The target was a BlaI/MecI/CopY family transcriptional regulator from Eubacteriales.

Target sequence: MEDTRLGVVESRFADIIWQHEPLTSGELVKLCGEELEWKKSTTYTVLKKLCDKGIFQNQNGMVTSRISKQELHAAQSRKFVEDTFEGSLPAFIAAFATQKALSQGEIAEIRRMIDGFDEKRKR

Starting antibody Fv, numbered sequentially along each chain: VH: EVQLVQSGAEVKKPGSSVKVSCKASGYTFDDNAINWVRQAPGQGLEWMGEIIQLFDLTFYAQKFQGRVTITADKSTSTAYMELSSLRSEDTAVYYCARPTDESVTTGSFAYWGQGTTVTVSS VL: DIQMTQSPSSLSASVGDRVTITCRISENIYNFLAWYQQKPGKAPKLLIYAADNLADGVPSRFSGSGSGTDFTLTISSLQPEDFATYYCQHYYKHPQTFGQGTKLEIK

Predicted complex (target, then binder):
Amino acid sequence: MEDTRLGVVESRFADIIWQHEPLTSGELVKLCGEELEWKKSTTYTVLKKLCDKGIFQNQNGMVTSRISKQELHAAQSRKFVEDTFEGSLPAFIAAFATQKALSQGEIAEIRRMIDGFDEKRKR
Amino acid sequence: EVQLVQSGAEVKKPGSSVKVSCKASGYTFDDNAINWVRQAPGQGLEWMGEIIQLFDLTFYAQKFQGRVTITADKSTSTAYMELSSLRSEDTAVYYCARPTDESVTTGSFAYWGQGTTVTVSS
Amino acid sequence: DIQMTQSPSSLSASVGDRVTITCRISENIYNFLAWYQQKPGKAPKLLIYAADNLADGVPSRFSGSGSGTDFTLTISSLQPEDFATYYCQHYYKHPQTFGQGTKLEIK
């Protein structure tokens, strides 16, 4: 469960990599110092953690992603719905809407997305 | 000791499907992606796809997109590759492989299964 | 897809010779390159990863060099057991691809 999640700070770090890859670990240290005010040791510790999860790879100081931001978010979304709502997307949407009604714009966009999926399925 | 043990040889007719298994042992299954590589008789190695089990993410070579499905069963530490709509040119040895221990990356396959021969003939 | 071209497609050499096989890549893959040896009827065996790192148990006569788009596998003193087909492979991004192979025959 927790192995697929990124904390807020880890997400900011990951964004730096996705925005600048491919880059050296030295370039990453510099960027993290400037944008996150991280020490070198912090940067390497978090990089190793995310590489161990399979999100990034570091080959002799060359850093690239294995999983895109979109792919990671899709995987996390699927895992959350599976674990918390027994795989039911309708149940997740219902729970989401309980505290705050969906806006007219959100409803229209979701309907267009659903209609698009339905059209592709028929084809 | 890391081992990848594949299911046995198969003979299939054109238009059918085959599902090859790859049972992993000697390591924590989710820590390393499983890749599938095939080799037709007298030909080179051809990457088919990968599953990153931790995220349940799959990646396929474009040539196989729509015909191949790679899955994993974490409870049995087993990955599967299913190839549908078989043709004679799908006759090959199919390998599963996983990366070196140095990283959880996609490539640099240090460990290979023994291979599964799939023959597609009438 | 990143394309990989090995040269030569085949070669013959004598025991003790220095053998060089090259791999040319259609775009920069930095150091995300591996070399494999495959003997008939066997699964491939990893020789080199990260362009120049020798895999465990691989004899020191094997070495890799290069970066970016041009890579070289060298066998400094060919032995009889080195008769095999050799493949390069990139793992920089999806999809991964292999070179077409180089068949090494020992004269």

All structures and binding effects described here were computed, and none was measured.

The first step changed light phenylalanine 32 to asparagine and light tyrosine 92 to valine, and computed binding fell sharply. Phe32 had rested against target Gln57, Gln59, Met62 and Thr64, while Tyr92 touched Thr64 and hydrogen-bonded through its backbone to Gln57. The variant could not be placed reliably, perhaps because smaller side chains left that strand surface uncovered. The starting design remained the reference.

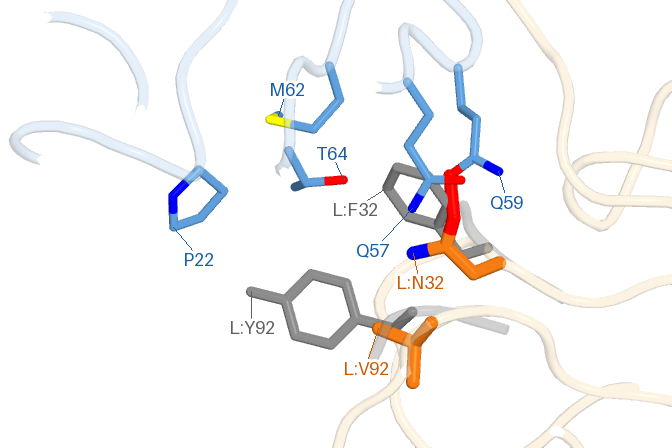
Light phenylalanine 32 to asparagine and tyrosine 92 to valine near target Gln57, Gln59, Met62 and Thr64, with old side chains gray, new ones orange and target residues blue. Each close-up shows one of several predicted models, with close polar atoms joined by dashes; only those that persist from model to model count as bonds in the text.

Heavy aspartate 56 to tyrosine, together with heavy serine 103 to threonine, left computed binding about level. Position 56 gave up its backbone hydrogen bond to target Arg78, while threonine, with its extra methyl group, made fuller contact with target Gln59. The effects may have cancelled or both been small. Neither substitution was kept.

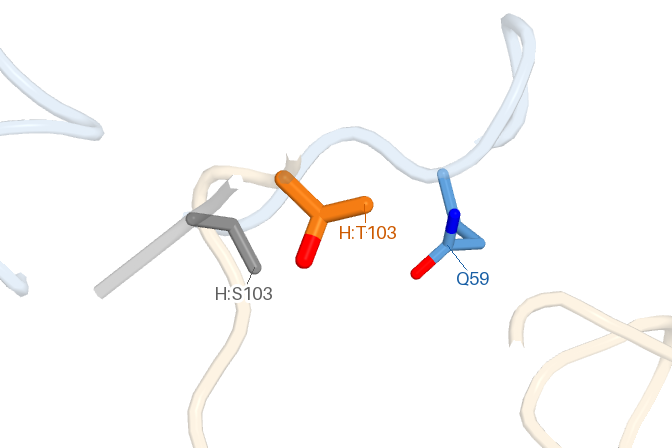
Heavy serine 103 to threonine beside target Gln59.

With heavy phenylalanine 55 changed to tyrosine, predicted binding was essentially unchanged. Either ring nestled among target Thr4, Lys53, Ile55, Ile67, Leu72 and Ala75. The new hydroxyl reached the backbone of Lys53, but such a bond may only repay the cost of shedding water. Phenylalanine stayed.

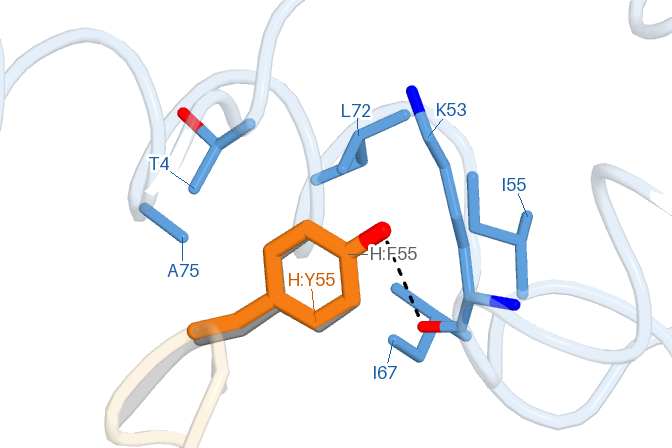
Heavy phenylalanine 55 to tyrosine among target Thr4, Lys53, Ile55, Ile67, Leu72 and Ala75.

Heavy leucine 54 to lysine made no appreciable difference to computed binding. Lysine preserved leucine's contact with target Lys53 and added a hydrogen bond to the backbone of target Asp52. This CDR-H2 position apparently tolerated a charge, but the reference stood.

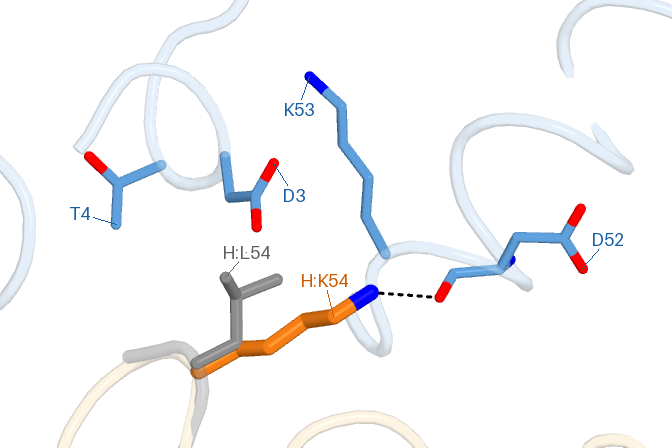
Heavy leucine 54 to lysine near target Asp3, Thr4, Asp52 and Lys53.

Combining heavy leucine 54 to glutamine with light phenylalanine 32 to histidine gave a design expected to be a much weaker binder, and it was dropped. No dependable pose emerged. Since position 54 had accepted lysine, suspicion fell on the smaller, more polar ring at 32, where phenylalanine had covered target Gln57, Gln59, Met62 and Thr64, though that substitution was never tested alone.

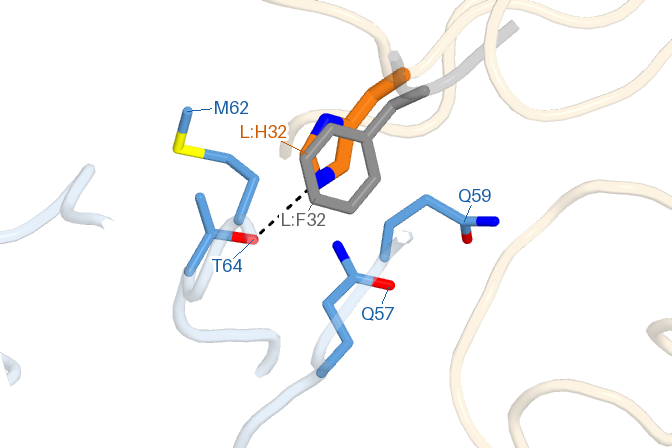
Light phenylalanine 32 to histidine facing target Gln57, Gln59, Met62 and Thr64.

Computed binding held steady when light tyrosine 49 became phenylalanine. This framework residue only grazed target Gln59 with or without its hydroxyl. Elsewhere, heavy Thr105 lost contact with target Gln57 at no evident cost. The substitution was not adopted.

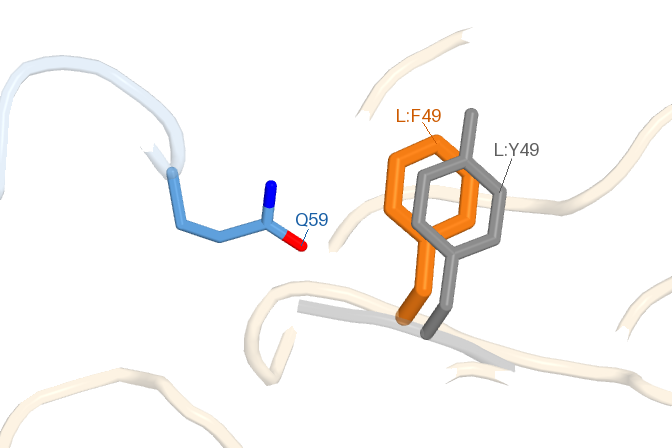
Light tyrosine 49 to phenylalanine near target Gln59.

Light alanine 50 to valine sent computed binding far down. Alanine, in CDR-L2, had sat directly against target Gln59, which also met light Asn31, Phe32 and Tyr91. The variant's placement was uncertain, but a branched side chain plausibly overfilled this crowded spot. Alanine was retained.

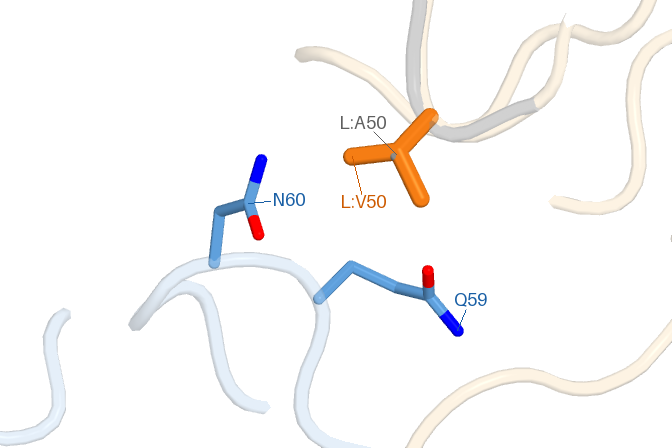
Light alanine 50 to valine beside target Gln59 and Asn60.

The next step paired heavy phenylalanine 55 to valine with light tyrosine 30 to phenylalanine, and computed binding went down. Valine still reached target Thr4 and Ile67, but not Lys53, Ile55, Leu72 or Ala75, and the backbone bond to Arg78 disappeared. Light Phe30 kept tyrosine's contacts with target Pro22 and Met62, so an underfilled pocket at heavy 55 was the likelier cause. Both were discarded.

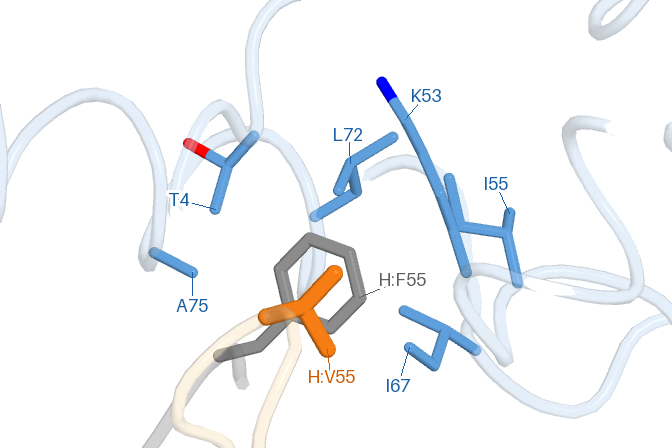
Heavy phenylalanine 55 to valine among target Thr4, Lys53, Ile55, Ile67, Leu72 and Ala75.

Changing heavy glutamate 50 to proline produced a far weaker predicted binder, with no settled pose. Glutamate had formed a salt bridge with target Arg66. Proline could not supply that charge and may also have distorted the backbone at the base of CDR-H2. The reference was unchanged.

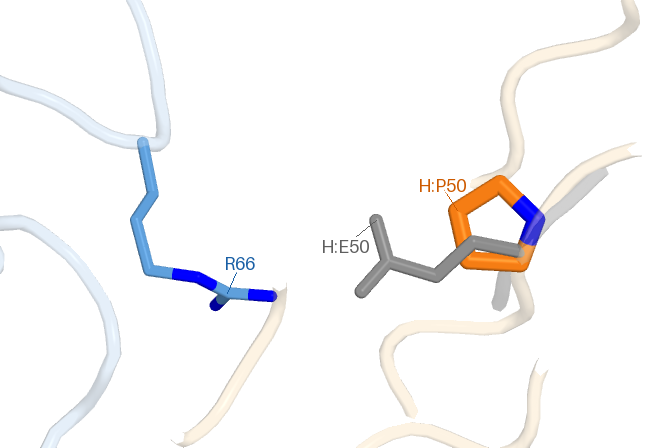
Heavy glutamate 50 to proline near target Arg66, with the variant overlaid on the earlier design's pose.

Heavy leucine 54 to lysine returned alongside light aspartate 52 to serine, and computed binding went up. Lys54 now lay against target Asp3 instead of Lys53, near an opposite charge but without a salt bridge. Light Asp52 had only brushed target Asn60, and serine made no lasting contact. Because lysine alone had been neutral, the gain presumably needed the serine, by itself or in combination, although the contacts did not show why. This design became the reference.

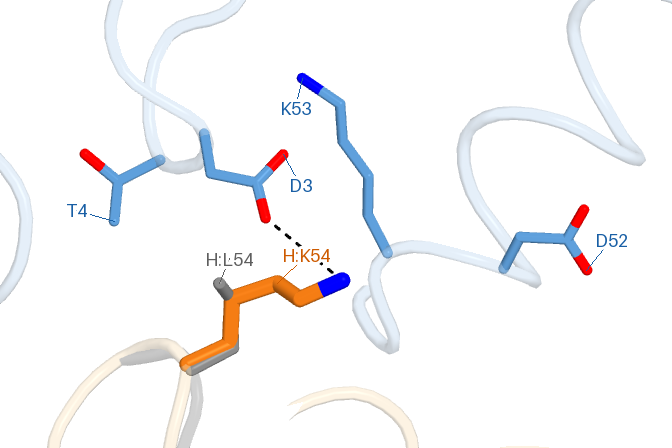
Heavy leucine 54 to lysine near target Asp3, Thr4, Asp52 and Lys53.

Light asparagine 53 to methionine lowered computed binding. Asparagine had hydrogen-bonded to target Asn60, whereas methionine merely leaned on it, and light Tyr91 also lost its backbone bond to target Gln57. The amide in this target loop seemed to prefer a polar partner, and asparagine stayed.

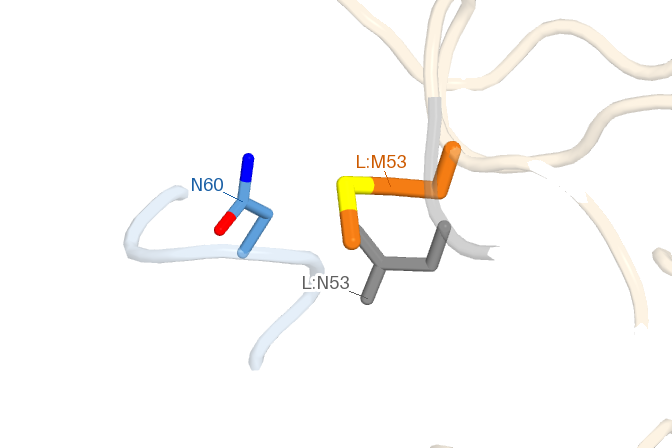
Light asparagine 53 to methionine beside target Asn60.

A design carrying heavy glutamate 50 to serine and heavy isoleucine 52 to lysine was expected to be a much weaker binder and was set aside. It had no trustworthy pose. Serine removed the charge paired with target Arg66, while lysine put a positive charge where isoleucine had met the hydrophobic target Ile67. Either could have been responsible.

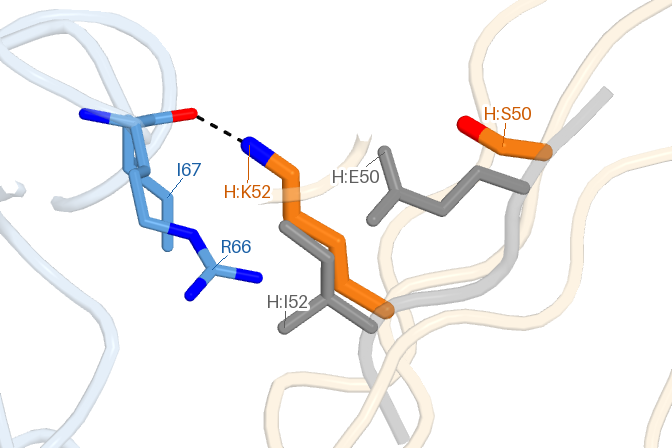
Heavy glutamate 50 to serine and isoleucine 52 to lysine near target Arg66 and Ile67.

Light tyrosine 30 to tryptophan scarcely moved computed binding. The larger ring touched the same target residues, Pro22 and Met62, suggesting that this CDR-L1 position had room for more bulk but little use for it. Tyrosine remained.

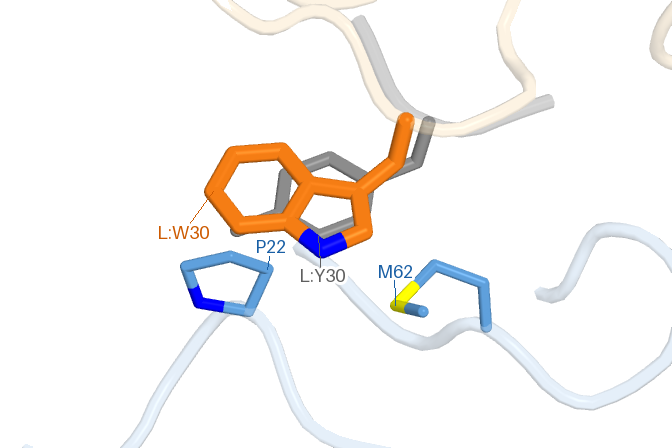
Light tyrosine 30 to tryptophan against target Pro22 and Met62.

When heavy leucine 57 became glutamine, computed binding dropped steeply. Leucine had fitted against target Ile67 and the helix bearing Glu71 and Ala75. A polar amide of similar size probably suited this largely nonpolar patch poorly, and no reliable complex was obtained. Leucine was kept.

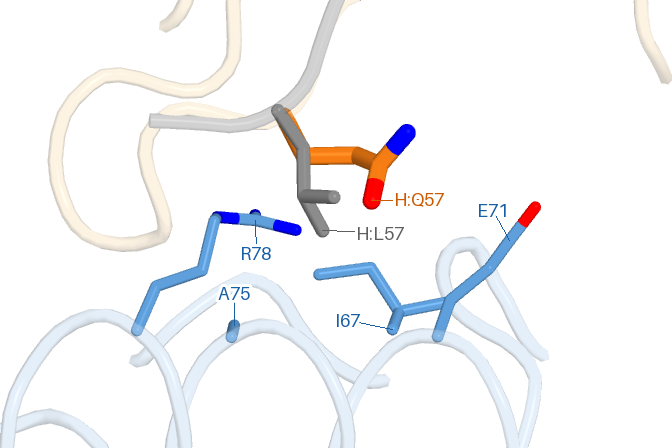
Heavy leucine 57 to glutamine near target Ile67, Glu71, Ala75 and Arg78.

Heavy leucine 57 to phenylalanine was also expected to be a much weaker binder. The ring contacted target Leu72, Ala75 and Gln76 in a shifted pose, where heavy Ile52 lost Ile67 and heavy Phe55 lost Ile67 and Leu72. New contacts, including a salt bridge from heavy Asp56 to target Lys79, did not compensate. Shape therefore seemed to matter as well as hydrophobicity, and the reference stood.

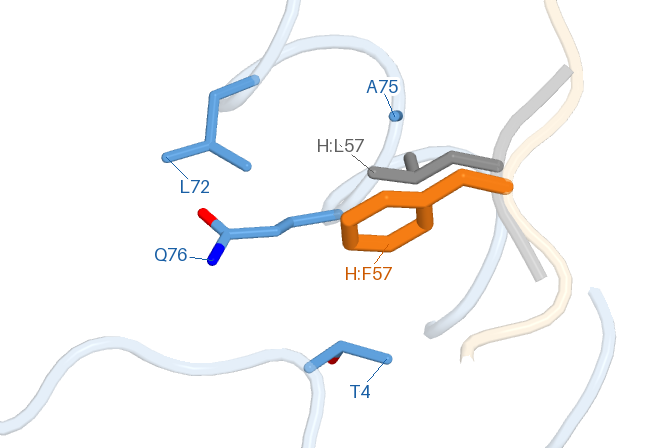
Heavy leucine 57 to phenylalanine near target Thr4, Leu72, Ala75 and Gln76, with the old binder overlaid on the new pose.

Light histidine 94 to arginine raised computed binding. Histidine, in CDR-L3, had hardly reached target Arg66, but the longer arginine lay against it and hydrogen-bonded to its backbone. This brought like charges together, a cost that heavy Glu50, also paired with Arg66, may have softened. Heavy Thr105 gained a hydrogen bond to the backbone of target Gly54, and light Tyr92 gained contact with target Pro22. The variant became the reference.

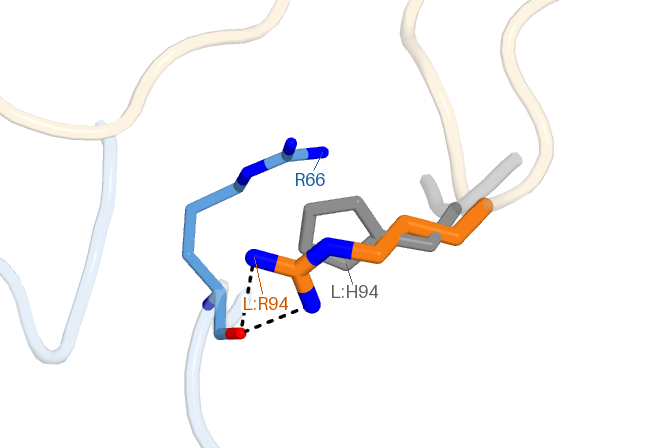
Light histidine 94 to arginine beside target Arg66.

With heavy serine 108 changed to lysine, computed binding declined. Serine had made no persistent contact, while lysine hydrogen-bonded to target Gln59, and light Asn31 gained bonds there too. However, heavy Thr105 lost its hydrogen bonds to target Gly54 and Arg66, touching Gln57 instead. Disturbing CDR-H3 apparently cost more than the new bonds returned, so serine stayed.

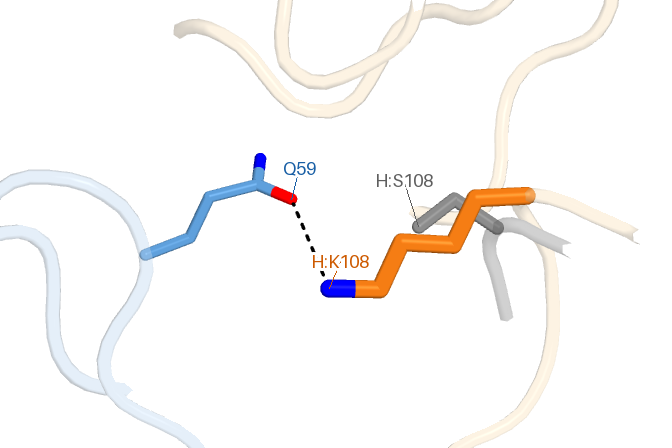
Heavy serine 108 to lysine beside target Gln59.

The best design overall carried heavy leucine 54 to lysine, light aspartate 52 to serine and light histidine 94 to arginine. It had a confidently modelled interface and was expected to be a far stronger binder than the start.

Final sequences: VH: EVQLVQSGAEVKKPGSSVKVSCKASGYTFDDNAINWVRQAPGQGLEWMGEIIQKFDLTFYAQKFQGRVTITADKSTSTAYMELSSLRSEDTAVYYCARPTDESVTTGSFAYWGQGTTVTVSS VL: DIQMTQSPSSLSASVGDRVTITCRISENIYNFLAWYQQKPGKAPKLLIYAASNLADGVPSRFSGSGSGTDFTLTISSLQPEDFATYYCQHYYKRPQTFGQGTKLEIK

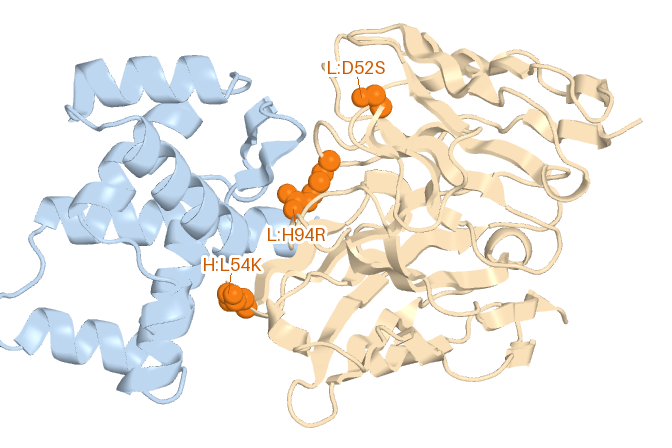
The whole final complex, with the target pale blue, the binder pale orange and side chains that differ from the start as orange spheres.

On the heavy chain, the predictions favored an aromatic ring at 55, phenylalanine or tyrosine, in the pocket lined by target Ile55, Ile67 and Leu72. Beside it they favored leucine at 57 over a polar or bulkier replacement, and supported keeping Ile52 against target Ile67. Around target Arg66, they favored the negative charge of heavy Glu50, the long reach of light Arg94 to the backbone, and an undisturbed heavy Thr105.

On the light chain, they favored a small residue at 50 against target Gln59 and a hydrogen-bonding one at 53 for target Asn60. Rings at 32 and 92 appeared worth keeping over the target's strands, although that evidence came from paired substitutions. Light 30 accepted a larger ring, and light Ser52 was favored in company with heavy Lys54. The predictions argued against emptying the hydrophobic pocket, crowding Gln59, removing the salt bridge to Arg66, or adding polar contacts at the expense of an existing fit.